# An antibody Fv against the sheet face of an archaeal MoaD family protein

The binder covers a largely hydrophobic β-sheet face of this archaeal MoaD family protein, along with the neighbouring loops and a charged patch around a helix.

Target sequence: MGVHVMVKVKVKFFASLRDKYKVREVEVDCDGGLESLMHSLDSKVKGVRRDLFDDEKRTVKDNVLFLLNGVNVKTMKEPIRFKDGDIVSIFPPIAGG

Starting Fv: VH: EVQLVQSGAEVKKPGSSVKVSCKASGGNFSTSIINWVRQAPGQGLEWMGGILVIFGKANYAQKFQGRVTITADESTSTAYMELSSLRSEDTAVYFCARMGFTDPDDAFIWGQGTMVTVSS VL: QSVLTQPPSASGTPGLRVTISCSGSSSIIERNDLNWYQHLPGTAPKLLIHSDNKRPSGVPDRFSGSKSGTSASLAISGLQSEDEADYYCAAVEFDRLGEVFGGGTKLTVL

Computed backbone of the complex, before any changes:
């Protein structure tokens, strides 16, 4: 058995993301890193990585509200390390009028 | 723990404006939606508008469009609702409420209410 | 005109069960999370049910919510005199930054 520990994260979608993805929430397994989460999420919800992740900056897009247990990840000083039972809440990009 | 504390009761004349404040303590003010809801005597709860604080984006009920302005100041964790061109039918208790996004205890927290009386 | 329709009043007997309905279009009821509030005029509304059928901490399990299609329901079992209040359903419209409230139901006990 490898030492690679997987954690289970509940990901909740809000507003227009629910219409786009046709789901309110999903559970995913990841290694605790943000890119691992986005990869696992994209395998369950097609297109989510392209929609929400900035590959150049290797983080969530600036106009996406991405909350880890209610905290905006953009304000965290440390790299994200997901734990088993974490809840991620995603509010969609701010679209022009 | 999250609390919302509103400014005190106001008595206003028709044609004037009122600005009600809603100060949040605890929690994540910037990552919330602050709603304003009123209840006139003998009436139901009436949504007036809301603001997504971090982006400064507000939306208003059609009935109040053009008369209501909702703003937020992250530095003081305070939201404001200003209603202009007041009429006697604007006499009501005005509530602010916080909408959260997380599942466990994703509570809708309400302020204590602010009585606004519009009379000559 | 509320887009969510509730009966204006309901009544129940202590110890028994009462239900309060909330109806609307599928684009309102089915699409959105539904909340129920208990409200005594002059006080802040109290959240009884969120996410269609979930109770926040501190709300007794005799309050329950359900939702199907264009209809939702609040059930109160073991009815008590302190349950006499106004009850509102509300649809949470995150994309519009607010809630759509029903017209409210005045519950009388005995």
């Amino acid at each position: 058995m490898g030492v690679h520990v997987m954690v289970k994260v509940k990901v909740k979608f809000f507003a227009s993301l629910r219409d786009k993805y046709k789901v309110r929430e999903v559970e995913v397994d990841c290694d605790g890193g943000l890119e691992s989460l986005m990869h696992s999420l994209d395998s369950k919800v097609k297109g989510v990585r392209r929609d929400l992740f900035d590959d150049e900056k290797r983080t969530v897009k600036d106009n996406v509200l991405f909350l880890l247990n209610g905290v905006n990840v953009k304000t965290m000083k440390e790299p994200i390390r997901f734990k088993d039972g974490d809840i991620v809440s995603i509010f969609p990009p701010i679209a022009g009028g | 723990e999250v609390q919302l504390v509103q400014s005190g009761a106001e008595v206003k004349k028709p044609g004037s404006s009122v600005k009600v404040s809603c100060k949040a303590s605890g929690g994540n003010f910037s990552t919330s939606i602050i709603n304003w809801v009123r209840q006139a005597p003998g009436q139901g709860l009436e949504w007036m508008g809301g603001i997504l604080v971090i982006f400064g984006k507000a939306n208003y009920a059609q009935k109040f469009q053009g008369r209501v302005t909702i703003t937020a100041d992250e530095s003081t964790s305070t939201a404001y609702m200003e209603l202009s061109s007041l009429r006697s039918e604007d006499t009501a208790v005005y509530f602010c409420a916080r909408m959260g996004f997380t599942d466990p205890d994703d509570a809708f927290i309400w302020g204590q209410g602010t009585m606004v009386t519009v009379s000559s | 005109q509320s887009v969510l329709t509730q009966p204006p009043s309901a009544s129940g007997t202590p110890g028994l069960r009462v239900t309060i309905s909330c109806s609307g279009s599928s684009s309102i009821i089915e699409r959105n999370d539904l909340n129920w509030y208990q409200h005594l005029p002059g006080t802040a509304p109290k959240l009884l049910i969120h996410s269609d059928n979930k109770r926040p901490s501190g709300v007794p399990d005799r309050f329950s919510g359900s939702k199907s299609g264009t209809s939702a329901s609040l059930a109160i079992s073991g009815l008590q005199s302190e349950d006499e209040a106004d009850y509102y359903c509300a649809a949470v419209e995150f994309d519009r930054l607010g809630e759509v409230f029903g017209g409210g139901t005045k519950l009388t006990v005995l």

Numbering is sequential along each chain, without an antibody scheme. All structures and binding effects here come from computation rather than measurement.

At the start, the heavy chain lies across target Phe14, Leu65, Leu67 and Phe91, while the light chain reaches target Arg18, Asp19 and Arg24. This design is the first running best.

## The heavy chain over the sheet

With glutamine in place of heavy Thr102, binding is predicted to be reduced. This CDR-H3 threonine rests against target Asn69, whereas glutamine lies against Gly70 and hydrogen-bonds to its backbone. The new bond apparently does not make up for the shorter residue's fit.

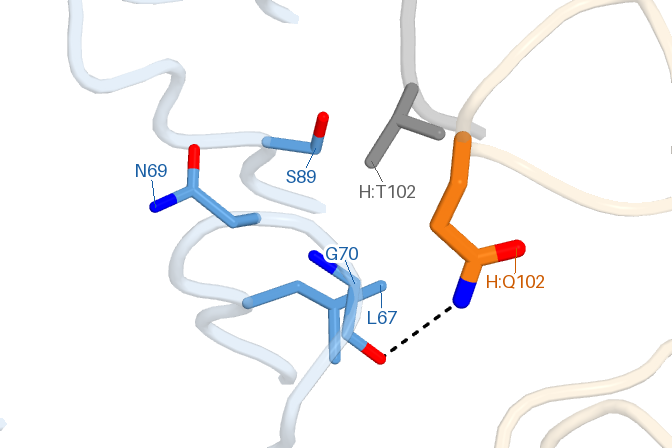
Glutamine (orange) in place of heavy Thr102 (gray), with target Leu67, Asn69, Gly70 and Ser89 in blue. Here and below, any dashes link polar atoms that lie close in one sampled model; some don't hold up in repeat predictions, and the text doesn't count them.

The mutant with valine in place of heavy Phe101 falls far below the running best in predicted binding. The CDR-H3 ring sits among target Phe14, Leu67 and Phe91, and its backbone hydrogen-bonds to Ser89. Valine yields no reliable placement of the Fv, probably because it cannot cover that patch.

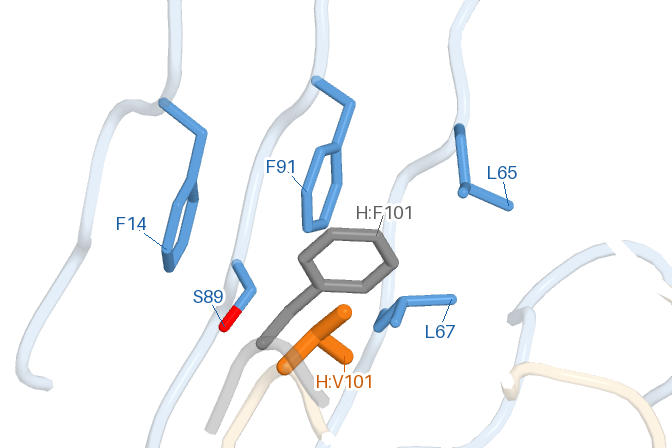
Valine in place of heavy Phe101, with target Phe14, Leu67, Ser89 and Phe91.

Methionine in place of heavy Ile33 greatly weakens the modelled interaction. Neither residue steadily touches the target from this CDR-H1 position. Yet heavy Asn28 loses its bond to target Gly70 and heavy Phe101 leaves target Phe14, although light Arg31 gains packing against target Asp19. Isoleucine may therefore support the contacting loops.

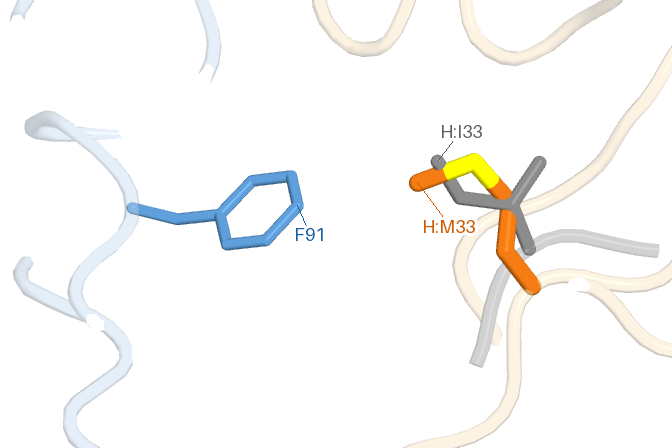
Methionine in place of heavy Ile33, with target Phe91.

With tyrosines in place of heavy Leu52 and heavy Pro104, the Fv is expected to be a much weaker binder. The CDR-H2 leucine touches target Phe91, while the CDR-H3 proline has no lasting contact. The mutant has no dependable bound model. Crowding or an altered loop could be responsible, and neither replacement can be singled out.

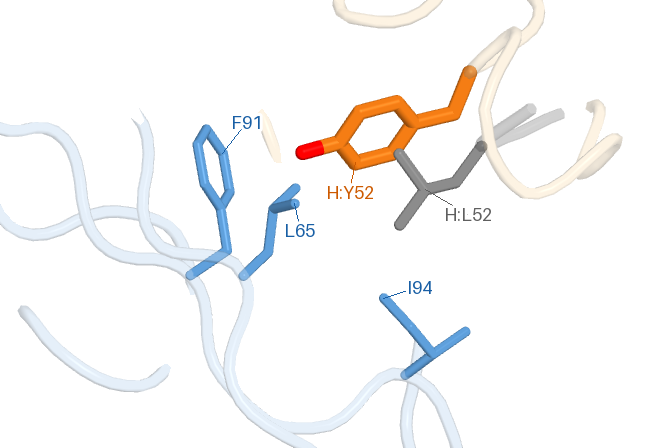
Tyrosine in place of heavy Leu52, with target Leu65, Phe91 and Ile94.

## The charged patch and the edges of the sheet

The mutant with tryptophan in place of light Asp33 seems, as modelled, to bind far less strongly than the running best. This CDR-L1 aspartate forms salt bridges with target Arg18 and Arg24. A bulky neutral ring cannot do that, which plausibly explains why the docking becomes uncertain.

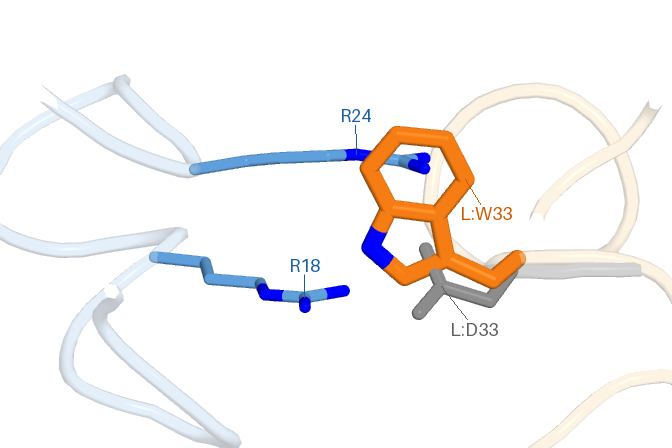
Tryptophan in place of light Asp33, laid onto the earlier design's pose, with target Arg18 and Arg24.

In predicted binding, serine in place of heavy Asn28 plus methionine in place of heavy Ile54 makes the Fv greatly inferior. The CDR-H1 asparagine bonds to the backbone of target Gly70, and the CDR-H2 isoleucine leans on target Leu65. The mutant cannot be placed with confidence, and disturbing either contact might be the cause.

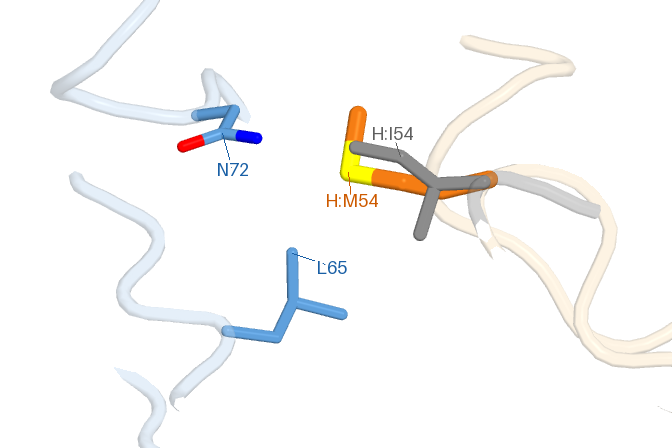
Methionine in place of heavy Ile54, with target Leu65 and Asn72.

With phenylalanine in place of light Leu97, computed binding is roughly maintained. The CDR-L3 leucine has no stable contact, while the ring reaches target Ile94. That appears to add little, and the starting design remains the running best.

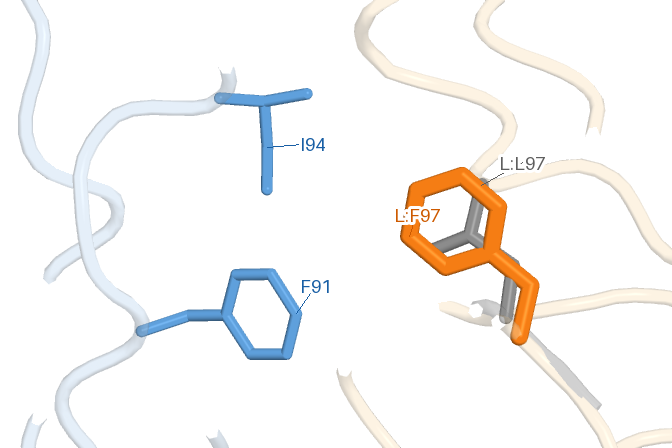
Phenylalanine in place of light Leu97, with target Phe91 and Ile94.

The mutant with tyrosines in place of heavy Phe55 and light Phe94 outperforms the running best in predicted binding. Heavy Tyr55, in CDR-H2, keeps the contact with target Ile94. Light Tyr94, in CDR-L3, keeps target Phe14, Ala15 and Phe91 and adds Arg18. Hydroxyls may suit these borders by adding polarity while preserving ring packing, though the credit cannot be divided. Both tyrosines are carried forward.

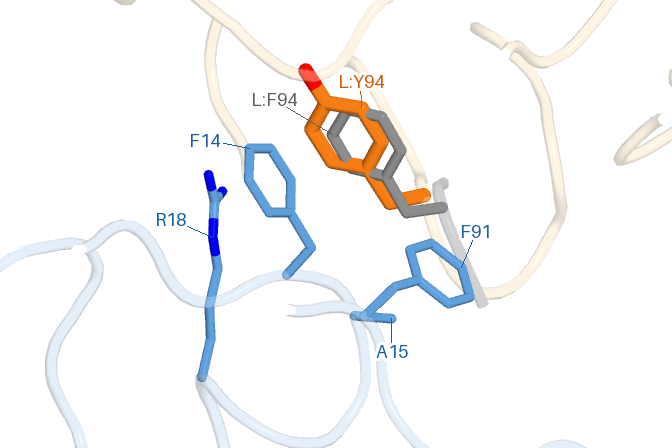
Tyrosine in place of light Phe94, with target Phe14, Ala15, Arg18 and Phe91.

## Around target Leu67

Methionine in place of heavy Thr31 sharply weakens the computed interaction. This CDR-H1 threonine touches target Leu67 and hydrogen-bonds to the Gly70 backbone. Methionine spreads over target Leu65, Leu67 and Asn72 but gives up the bond, suggesting that a small polar anchor matters more here than broader packing.

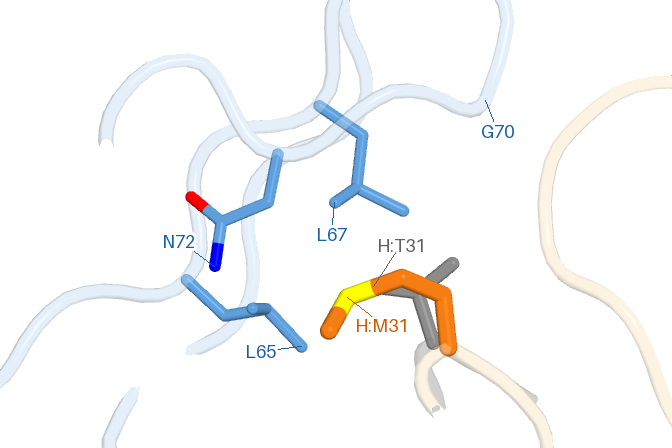
Methionine in place of heavy Thr31, with target Leu65, Leu67, Gly70 and Asn72.

As a variant of the running best, the Fv with tyrosine in place of heavy Phe101 is predicted to be a far weaker binder. Tyrosine retains the phenylalanine's contacts, and heavy Thr102 slips off target Asn69. That hardly explains so large a drop, but burying a hydroxyl against hydrophobic residues may be costly.

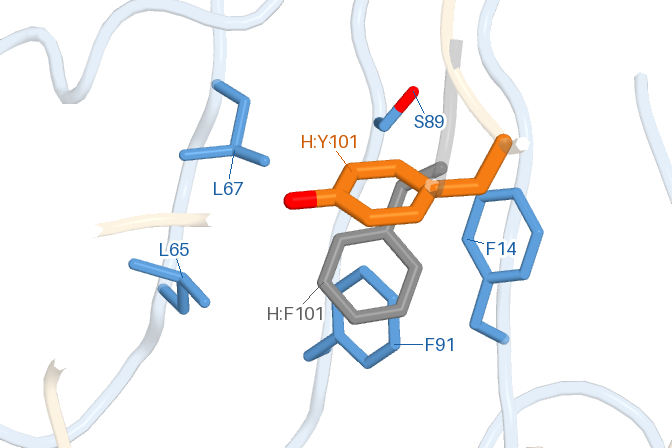
Tyrosine in place of heavy Phe101, with target Phe14, Leu67, Ser89 and Phe91.

## The loops around the rim

The mutant with serine in place of light Asp95 is modelled to bind about as strongly as the running best. Either residue rests on target Ala15, so the charge at this CDR-L3 position seems dispensable. Aspartate stays.

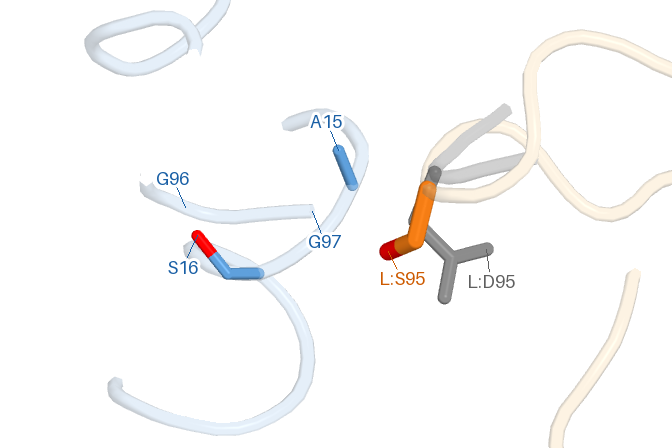
Serine in place of light Asp95, with target Ala15, Ser16, Gly96 and Gly97.

For binding, phenylalanine in place of heavy Tyr55 together with glutamate in place of heavy Thr102 is expected to make the Fv inferior. The restored phenylalanine touches target Leu65 as well as Ile94, and heavy Ile54 gains target Asn72. Glutamate, however, only grazes target Asn69 and Gly70, where threonine fits against Asn69 and Ile87. Backbone hydrogen bonds also disappear, from heavy Phe101 to target Ser89 and from light Arg31 to target Arg24. The earlier glutamine result casts suspicion on glutamate, but the reversion may contribute.

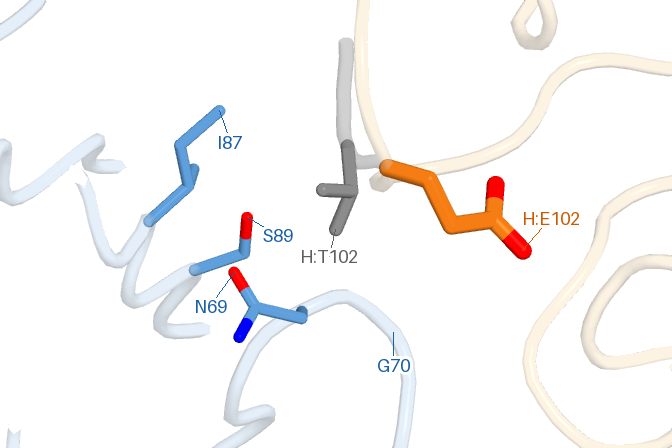
Glutamate in place of heavy Thr102, with target Asn69, Gly70, Ile87 and Ser89.

With histidine in place of light Leu97, predicted binding is essentially maintained. Like leucine, histidine finds no steady partner. A salt bridge appears between light Lys54 and target Glu25 without evident benefit, and the replacement is not kept.

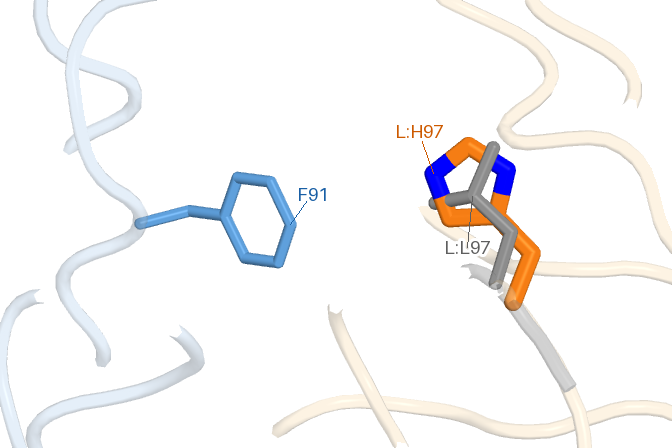
Histidine in place of light Leu97, with target Phe91.

The mutant with tyrosine in place of light Leu97 surpasses the running best in computed binding and is carried forward. Where leucine has no regular contact, tyrosine just brushes target Ile94. Since phenylalanine packs there without helping, albeit in an earlier background, the contacts do not explain this gain.

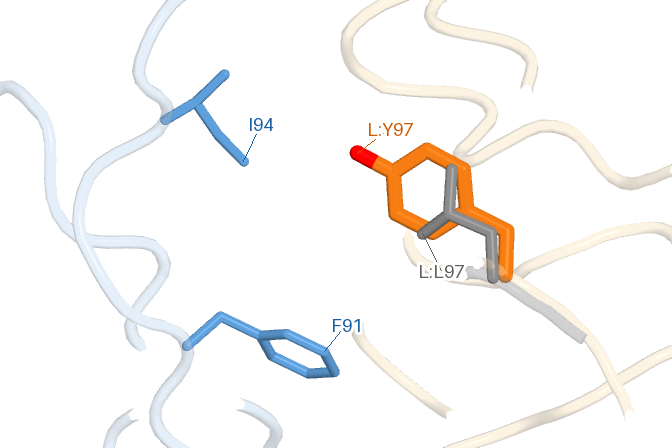
Tyrosine in place of light Leu97, with target Phe91 and Ile94.

Tryptophan in place of heavy Tyr55, with glutamate in place of light Asn32, leaves the predicted strength about where it is. Tryptophan adds target Leu65 to the Ile94 contact. In CDR-L1, a glancing touch on target Arg24 becomes a backbone hydrogen bond, and heavy Thr102 gains bonds to target Ser89 and the Gly70 backbone. These extra contacts bring no clear net advantage, and neither replacement is kept.

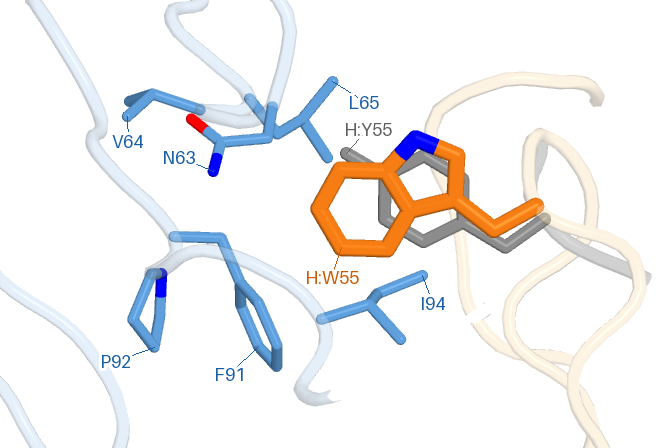
Tryptophan in place of heavy Tyr55, with target Asn63, Leu65, Phe91 and Ile94.

With glutamate in place of heavy Lys57 and aspartate in place of light Tyr94, the Fv is computed to be a much weaker binder. Heavy position 57, in CDR-H2, has no persistent contact either way. Light Tyr94 now lies against target Phe14 and Ala15, whereas aspartate touches Phe14, bonds to the Ala15 backbone and forms a salt bridge with Arg18. Losing the ring probably outweighs these polar gains, though the heavy-chain charge reversal could also matter.

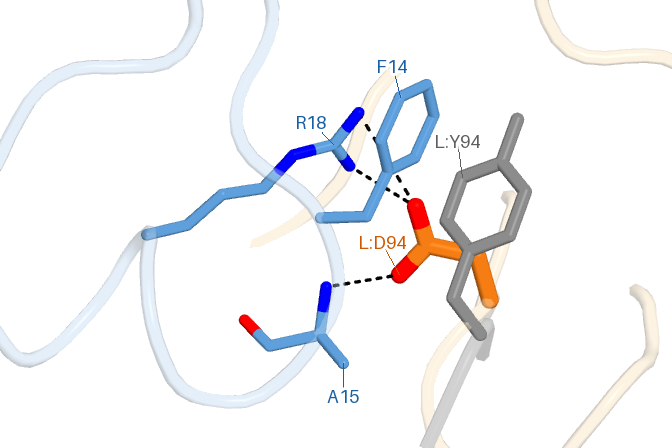
Aspartate in place of light Tyr94, with target Phe14, Ala15 and Arg18.

The mutant with phenylalanine in place of heavy Lys57 seems, by prediction, to bind about as strongly as the running best. Unlike lysine, the ring settles against target Ile94 and Gly96, but this terminal stretch may be too mobile to reward packing. Lysine stays.

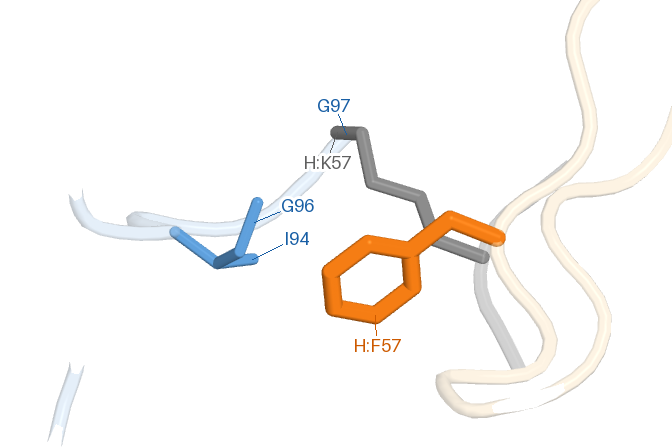
Phenylalanine in place of heavy Lys57, with target Ile94, Gly96 and Gly97.

## The interface as a whole

The best design overall has tyrosines in place of heavy Phe55, light Phe94 and light Leu97. It is predicted to bind far better than the start, with a confidently modelled interface.

Final Fv: VH: EVQLVQSGAEVKKPGSSVKVSCKASGGNFSTSIINWVRQAPGQGLEWMGGILVIYGKANYAQKFQGRVTITADESTSTAYMELSSLRSEDTAVYFCARMGFTDPDDAFIWGQGTMVTVSS VL: QSVLTQPPSASGTPGLRVTISCSGSSSIIERNDLNWYQHLPGTAPKLLIHSDNKRPSGVPDRFSGSKSGTSASLAISGLQSEDEADYYCAAVEYDRYGEVFGGGTKLTVL

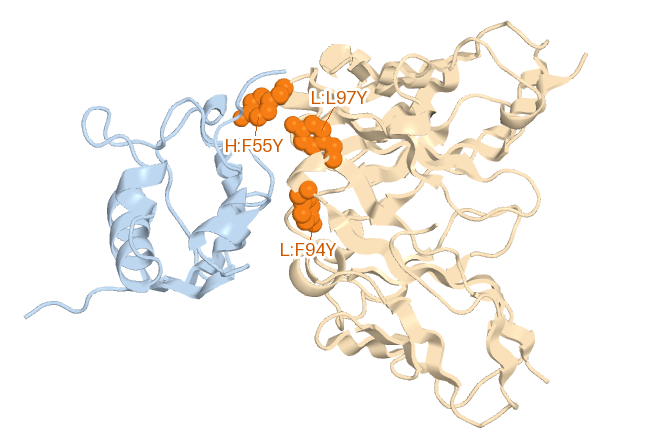
The final complex, with the target pale blue, the binder pale orange and side chains that differ from the start as orange spheres.

The predictions favor phenylalanine at heavy 101 over target Phe14, Leu67 and Phe91, with neither valine nor tyrosine an adequate substitute. Beside the target's Asn69–Gly70 loop, they prefer threonines at heavy 31 and 102 to the longer residues tried. They also favor keeping heavy Ile33, apparently as support, and the acidic light Asp33 opposite target Arg18 and Arg24.

At the borders, the models favor tyrosine at light 97 and, as a pair, at heavy 55 and light 94. Paired replacements argue more tentatively for preserving heavy Asn28, Leu52, Ile54 and Pro104, while light 95 tolerates serine and heavy 57 phenylalanine. The changes to avoid are those that put polarity into the hydrophobic centre, remove the acid facing the arginines, or trade a small, well-fitted side chain for a longer one merely because it touches more.